# Nanobody mutations against Sm D2

Target, small nuclear ribonucleoprotein Sm D2 from seed plants: MSRPMEEDAPSKNEEEEFNTGPLSVLMMSVKNNTHVLINCRNNRKLLGRVRAFDRHCNMVLENVREMWTEPGKTGKGKKKAQPVNKDRFISKMFLRGDSVIIVLRNPK

Starting nanobody (numbered sequentially along the chain): EVQLLESGGGEVQPGGSLRLSCAASGFTVSDYLMSWYRQAPGKQREWVSIINPEGSIFYAESVKGRFTISRDNAKNTLYLQMSSLRAEDTAVYYCARFEPGEGDKYDLIAPEYWGQGTLVTVKP

Structure prediction before any mutation:
């Protein structure tokens, strides 16, 4: 018999779309209050909890540790400086999705 | 010169509605990450909502479903429509702009520019 009508193919809803691929990690962080590690452009890494996100990976994060390295200073005739590890804590931030390379679940 | 001027605050009964406006000058509102903040008496200023140039919108959990951020580019004005107001929404509300040259990461505690604020009082 028919189904037909029109009941239809399920509409694409955001939750179903977010259950696959890399966005599922963001959804799980929101639902379970878990940390994620985000590799961003400009060699920046963010460890934090996702509070909200959209399909473009724009996101609001909390309790974020931003981590990166900078080259040491070098001069003509001086010893080569070692890279310097930097971090800062950001209690709440907005991240534009165009900055995101990959999102990983923190294995703790 | 960047200026942000909030208006529309006032006294309201619980469950009521208000619309706040933030008239901007010296820049185009739609080019920047814009936000609303509030500061209740004795508390730190807290983030309420943001809208970015592409139109993506986010809210603090405490206001989600009750507040709506929007902008009118012809008037160069940011809005916050507040409904279902509660006593805990009593605060001075501020419009804020983030500096566009910092790339894609924005510290929601420290925007670059603030308005002077408009007081919203929800009577008990």

All structures and outcomes here were predicted by computation, and none was measured in an experiment.

## CDR2 and the CDR3 contact with the target strand

Round 1, I57T, was computed to be unfavorable. This CDR2 isoleucine had no lasting contact with the target, so the contacts did not explain why the threonine variant could not be placed reliably. The starting sequence remained the working design.

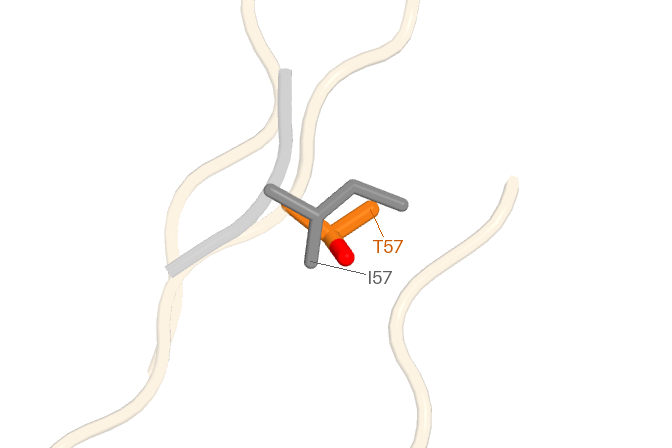
I57T overlaid on the earlier pose, old side chain gray and new orange, with no target residue (otherwise blue) near enough to draw. In every panel, a dashed line is a polar contact in that particular model; the discussion ignores those that don't recur across predictions.

Round 2 combined Y106I and D107K in CDR3 and was computed to be strongly unfavorable. Y106 had rested against target F94 and shared a backbone hydrogen bond with it, while D107 touched target I90. No dependable binding mode remained. Either the lost ring or the reversed charge could have been responsible.

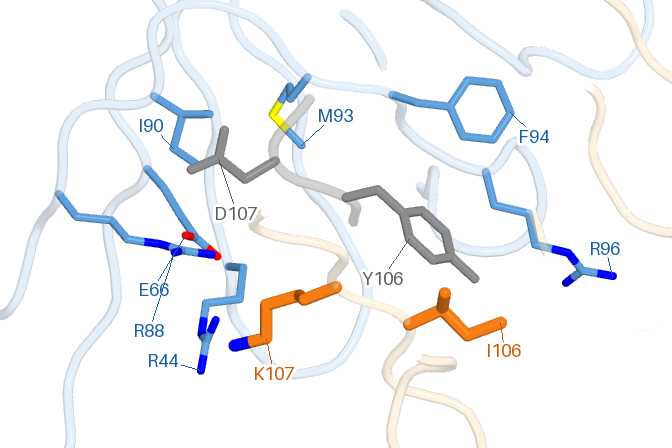
Y106I and D107K overlaid on the earlier pose, with target R44, R88, I90 and F94.

L108K, in round 3, was also computed to be highly unfavorable. The CDR3 leucine had lain against target K92, M93 and F94, with its backbone hydrogen-bonded to that of K92. The variant had no clear placement, plausibly because lysine brought charge into a largely nonpolar contact.

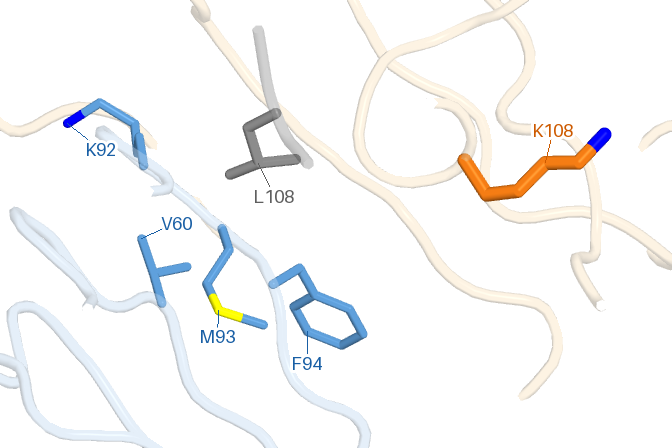
L108K overlaid on the earlier pose, with target V60, K92, M93 and F94.

For round 4, Y106M with D107Y, the computed effect was very unfavorable. The original contacts with target F94 and I90 gave way to an uncertain complex. As in round 2, the ring at 106 and the acid at 107 went together, so their contributions could not be separated.

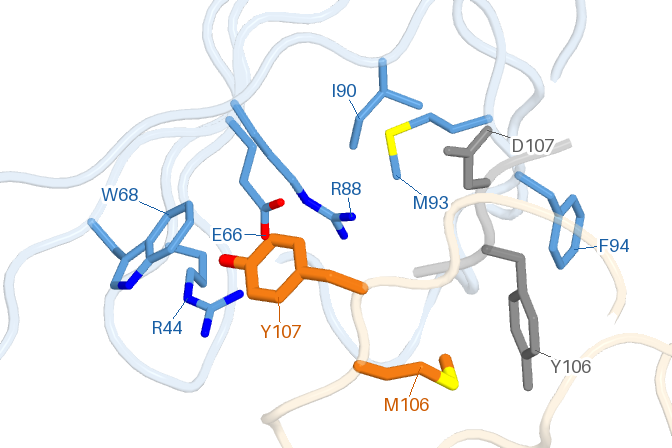
Y106M and D107Y overlaid on the earlier pose, with target W68, I90, M93 and F94.

Round 5 introduced F58Y in CDR2, which was computed to be unfavorable. The phenylalanine had covered target A52, F53, D54, N58, V60 and F94, whereas the tyrosine variant found no convincing position. The added hydroxyl may have been hard to accommodate on that surface.

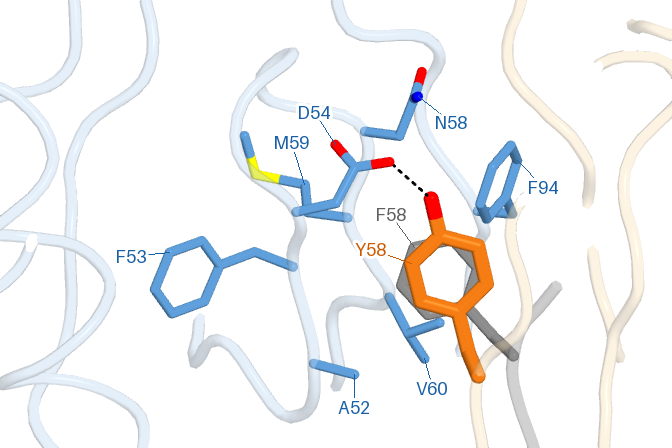
F58Y with target A52, F53, D54, N58, V60 and F94.

F58V, in round 6, was likewise computed to be unfavorable. Its contacts could not be assigned with confidence. Valine kept the position nonpolar, but was perhaps too short to reach the patch that the ring had covered.

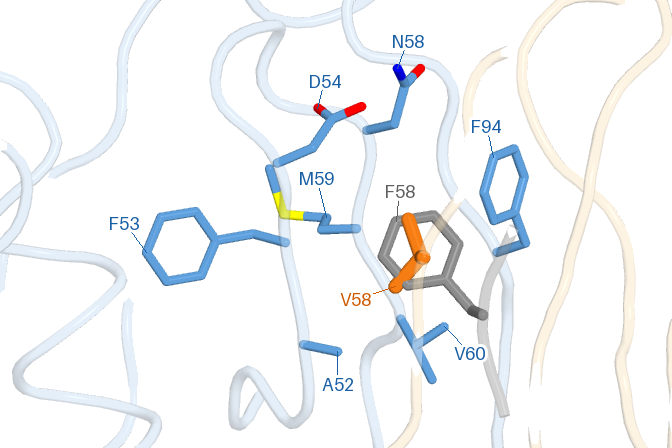
F58V with target F53, N58, M59, V60 and F94.

In round 7, D107F was computed to be strongly unfavorable. The aspartate's only steady partner had been target I90, yet a hydrophobic replacement left the whole complex poorly defined. Its charge may have suited the nearby basic target residues, or it may have helped shape CDR3.

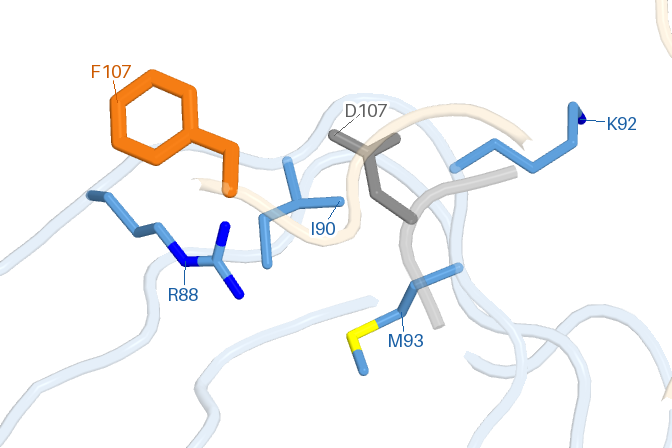
D107F overlaid on the earlier pose, with target R88, I90, K92 and M93.

A large unfavorable effect was computed for N52A in round 8. This CDR2 asparagine had only grazed target N58 and F94, too little to explain why the variant lacked a reliable binding mode. Asparagine often braces loops through hydrogen bonds, which was one possible role here.

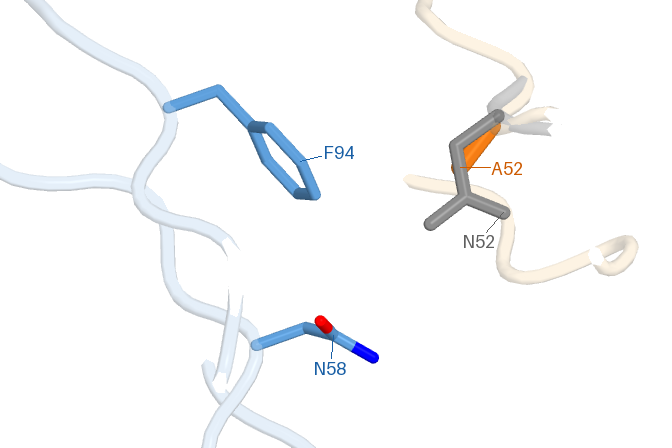
N52A overlaid on the earlier pose, with target N58 and F94.

Round 9, L108E, was computed to be very unfavorable. No credible arrangement replaced the leucine's packing against target K92, M93 and F94. Since both charges fared poorly, even with a target lysine nearby, nonpolar packing probably mattered more than charge pairing.

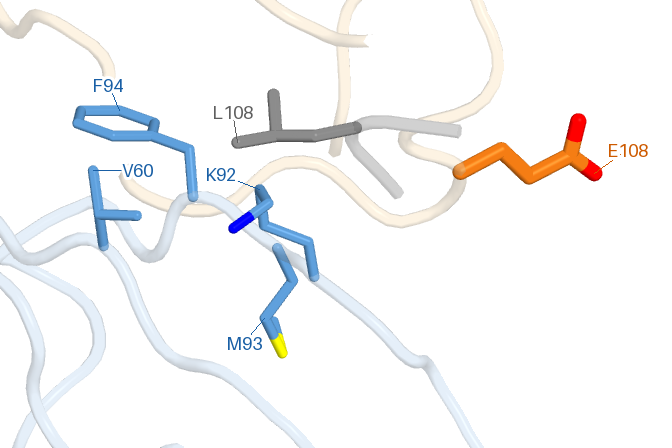
L108E overlaid on the earlier pose, with target V60, K92, M93 and F94.

Round 10 paired S56R with D107S, and the computed result was strongly unfavorable. S56 in CDR2 had hydrogen-bonded to target D54 and N58, and D107 had touched target I90. Arginine could in principle pair with target D54, but the complex was too uncertain to support that.

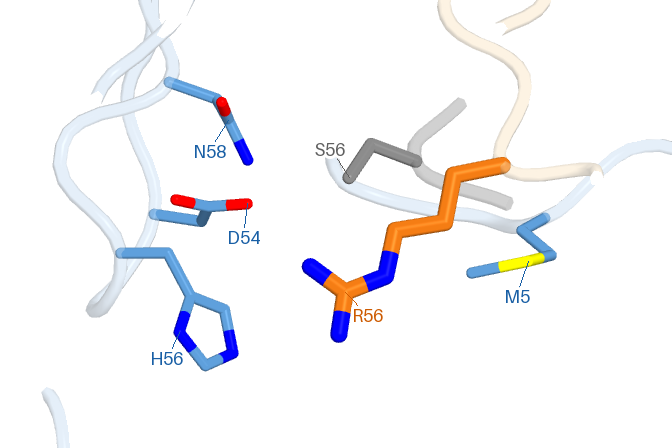
S56R with target M5, D54, H56 and N58.

D107Q alone, in round 11, was computed to be highly unfavorable. The contact with target I90 could no longer be established. Polar, neutral glutamine thus fared poorly just as phenylalanine had, suggesting that aspartate's charge or short geometry was important.

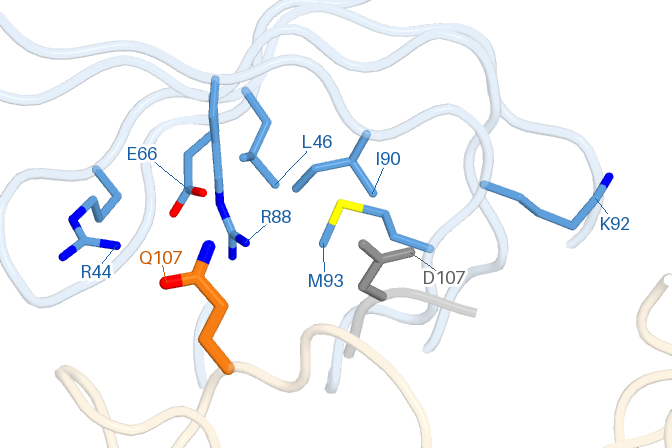
D107Q overlaid on the earlier pose, with target R44, R88, I90 and K92.

Together, S56Q and L108S were computed to be very unfavorable in round 12. Glutamine lengthened the side chain that had bonded to target D54 and N58, and serine removed most of the nonpolar bulk against target M93 and F94. Either might have caused the uncertain placement that followed.

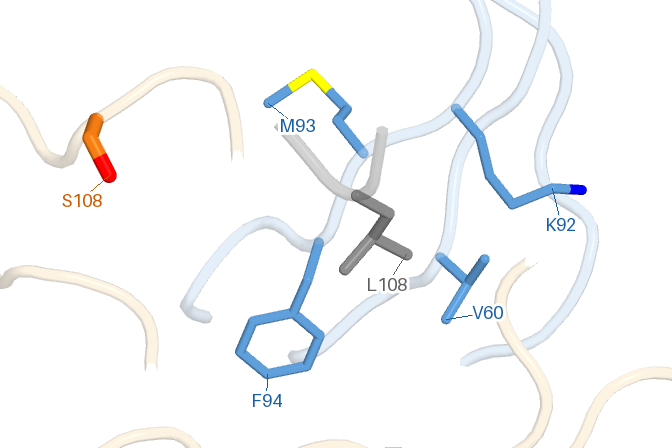
L108S overlaid on the earlier pose, with target V60, K92, M93 and F94.

Round 13, S56N with L108F, was computed to be unfavorable. The same hydrogen bonds and packing were at stake, and again no trustworthy complex emerged. The penalty was milder than in round 12, consistent with a hydrophobic preference at binder position 108, although position 56 also differed.

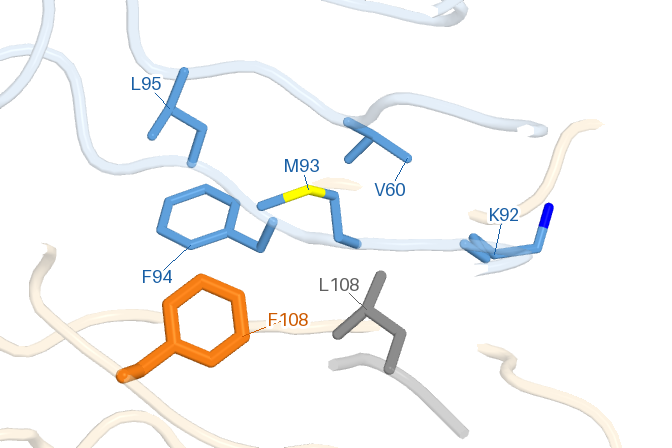
L108F overlaid on the earlier pose, with target V60, K92, M93, F94 and L95.

In round 14, I50Y plus K105R was computed to be strongly unfavorable. I50 in CDR2 had leaned on target F94, while K105 in CDR3 lay against target E66 and M93, close to the like-charged R44. Either larger side chain might have crowded the interface, but the new contacts were unresolved. The working design was still the starting sequence.

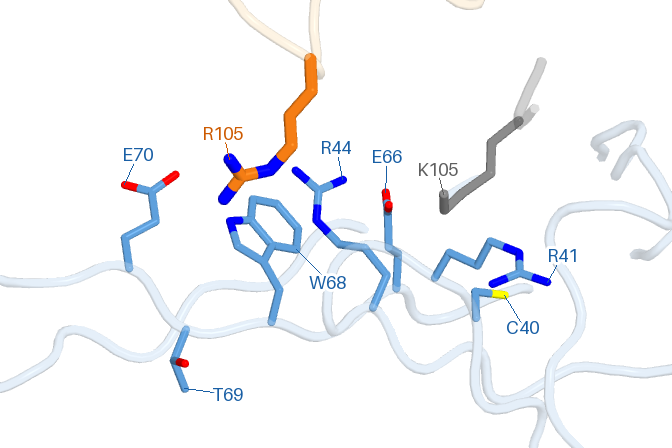
K105R overlaid on the earlier pose, with target R41, R44, E66 and W68.

## CDR2 and the patch around target F53

Round 15, F58I, was computed to be favorable and became the working design. Isoleucine kept contact with target F53, N58 and F94 and added M59, while giving up A52, D54 and V60. Given rounds 5 and 6, the patch seemed to suit a branched aliphatic side chain longer than valine.

CDR3 adjusted too. The G103 backbone hydrogen-bonded to target S99, L108 reached target V60 and I109 met target K92, while D107 left target I90.

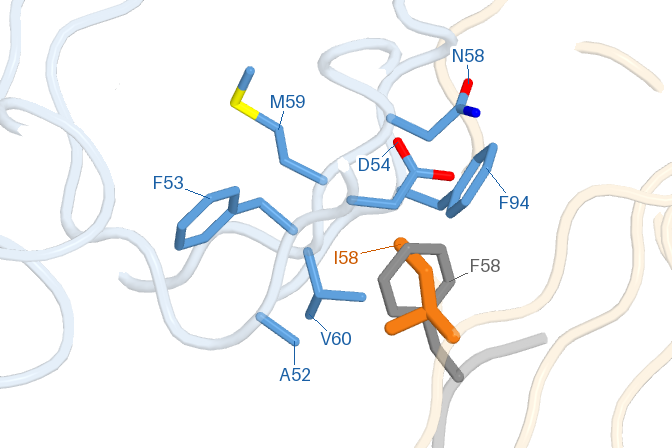
F58I with target A52, F53, N58, M59, V60 and F94.

## CDR3 near the target's arginines, and CDR2 position 58

K105G, in round 16, was computed to be roughly neutral and was not kept. In the working design, lysine formed a salt bridge with target E66 and lay against L46, M93 and L95. Glycine only brushed target M93, F94 and L95.

Elsewhere, binder E54 lost its salt bridge to target R96, and G103 lost its hydrogen bond. Binder D104 shifted its packing from target R96 to S99, and Y106 reached target R96. These gains and losses may have balanced out.

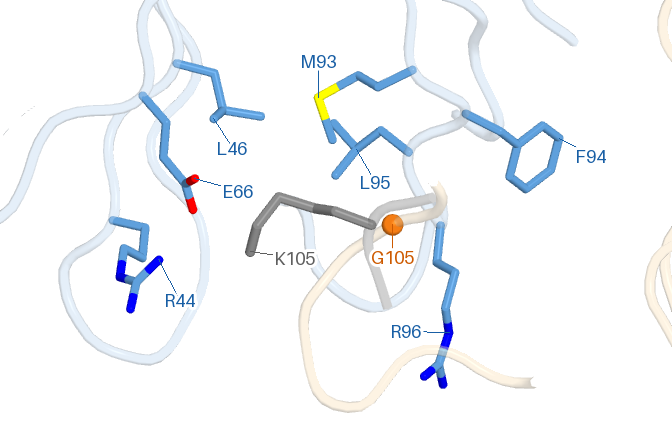
K105G with target R44, L46, E66, M93 and L95.

Round 17, G101I, was computed to be strongly favorable and was carried forward. Glycine had made no steady contact, and isoleucine only skimmed target R88. However, binder E102 gained a salt bridge to that arginine. Binder D104 gained a hydrogen bond to target N42 and packing against S99, at the expense of its salt bridge and packing with R96. The G103 hydrogen bond also disappeared. The benefit was probably indirect, with a bulky, branched residue steering a flexible loop into a better arrangement.

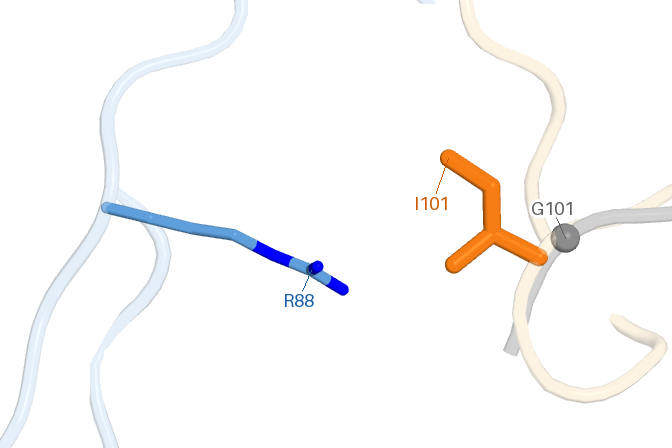
G101I with target R88.

For I58F with I101D, in round 18, the computed effect was very unfavorable, and the working design kept both isoleucines. Phenylalanine regained target D54 and F94 but lost M59, and D101 had no stable partner. The salt bridge from E102 to target R88 vanished, as did the hydrogen bonds from D104 to target N42 and S99. D104 returned to target R96, and G103 to target S99. Both earlier favorable mutations were removed at once, so neither change could take all the blame.

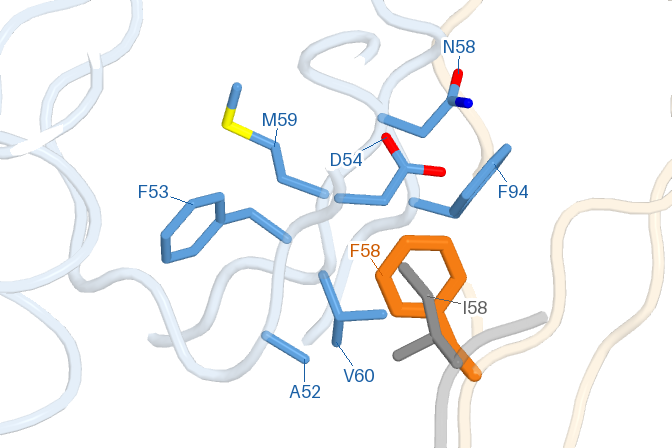
I58F with target A52, F53, D54, M59 and F94.

Round 19 combined E102D and I109D, was computed to be favorable, and was kept. The shorter D102 retained salt bridges with target R44 and R88 and stayed near the like-charged E66. I109 had rested on target K92, whereas D109 only lightly touched target S91 and K92. Binder D107 regained target I90. Extra negative charge near a basic surface may have helped, but neither mutation was tried alone.

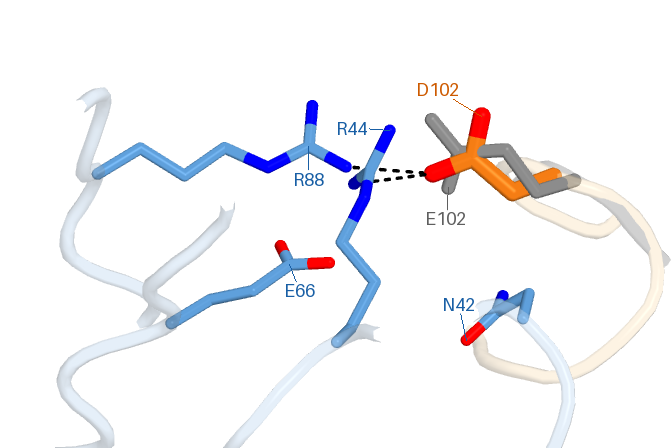
E102D with target N42, R44, E66 and R88.

## The whole interface

The best design carried F58I, G101I, E102D and I109D, and was computed to be far more favorable than the start.

Its sequence was: EVQLLESGGGEVQPGGSLRLSCAASGFTVSDYLMSWYRQAPGKQREWVSIINPEGSIIYAESVKGRFTISRDNAKNTLYLQMSSLRAEDTAVYYCARFEPIDGDKYDLDAPEYWGQGTLVTVKP

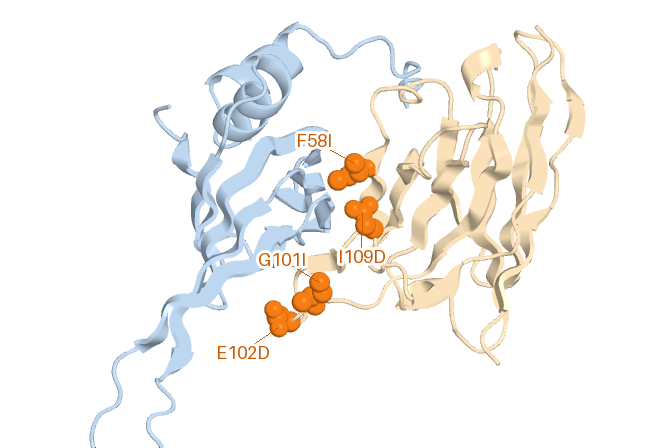
The final complex, with the target pale blue, the binder pale orange and side chains that differ from the start as orange spheres.

The predictions favored a CDR3 running along the target's K92 to R96 segment, held by backbone hydrogen bonds from binder D104, Y106 and L108. Target F94 was the nonpolar center, contacted by binder L33, I50, Y106 and L108, while binder W47 and L108 covered target V60. Leucine was preferred at binder position 108 and isoleucine at 58, with another isoleucine at 101 probably shaping the loop.

Around that core, the predictions favored acidic binder residues facing target arginines: D102 with R44 and R88, and E54 with R96. The K105 side chain appeared dispensable despite its salt bridge.

They argued against charge at binder position 108, tyrosine or valine at 58, and every tested replacement of D107. They also favored keeping binder N52 and I57, where having little or no target contact did not make a residue safe to mutate.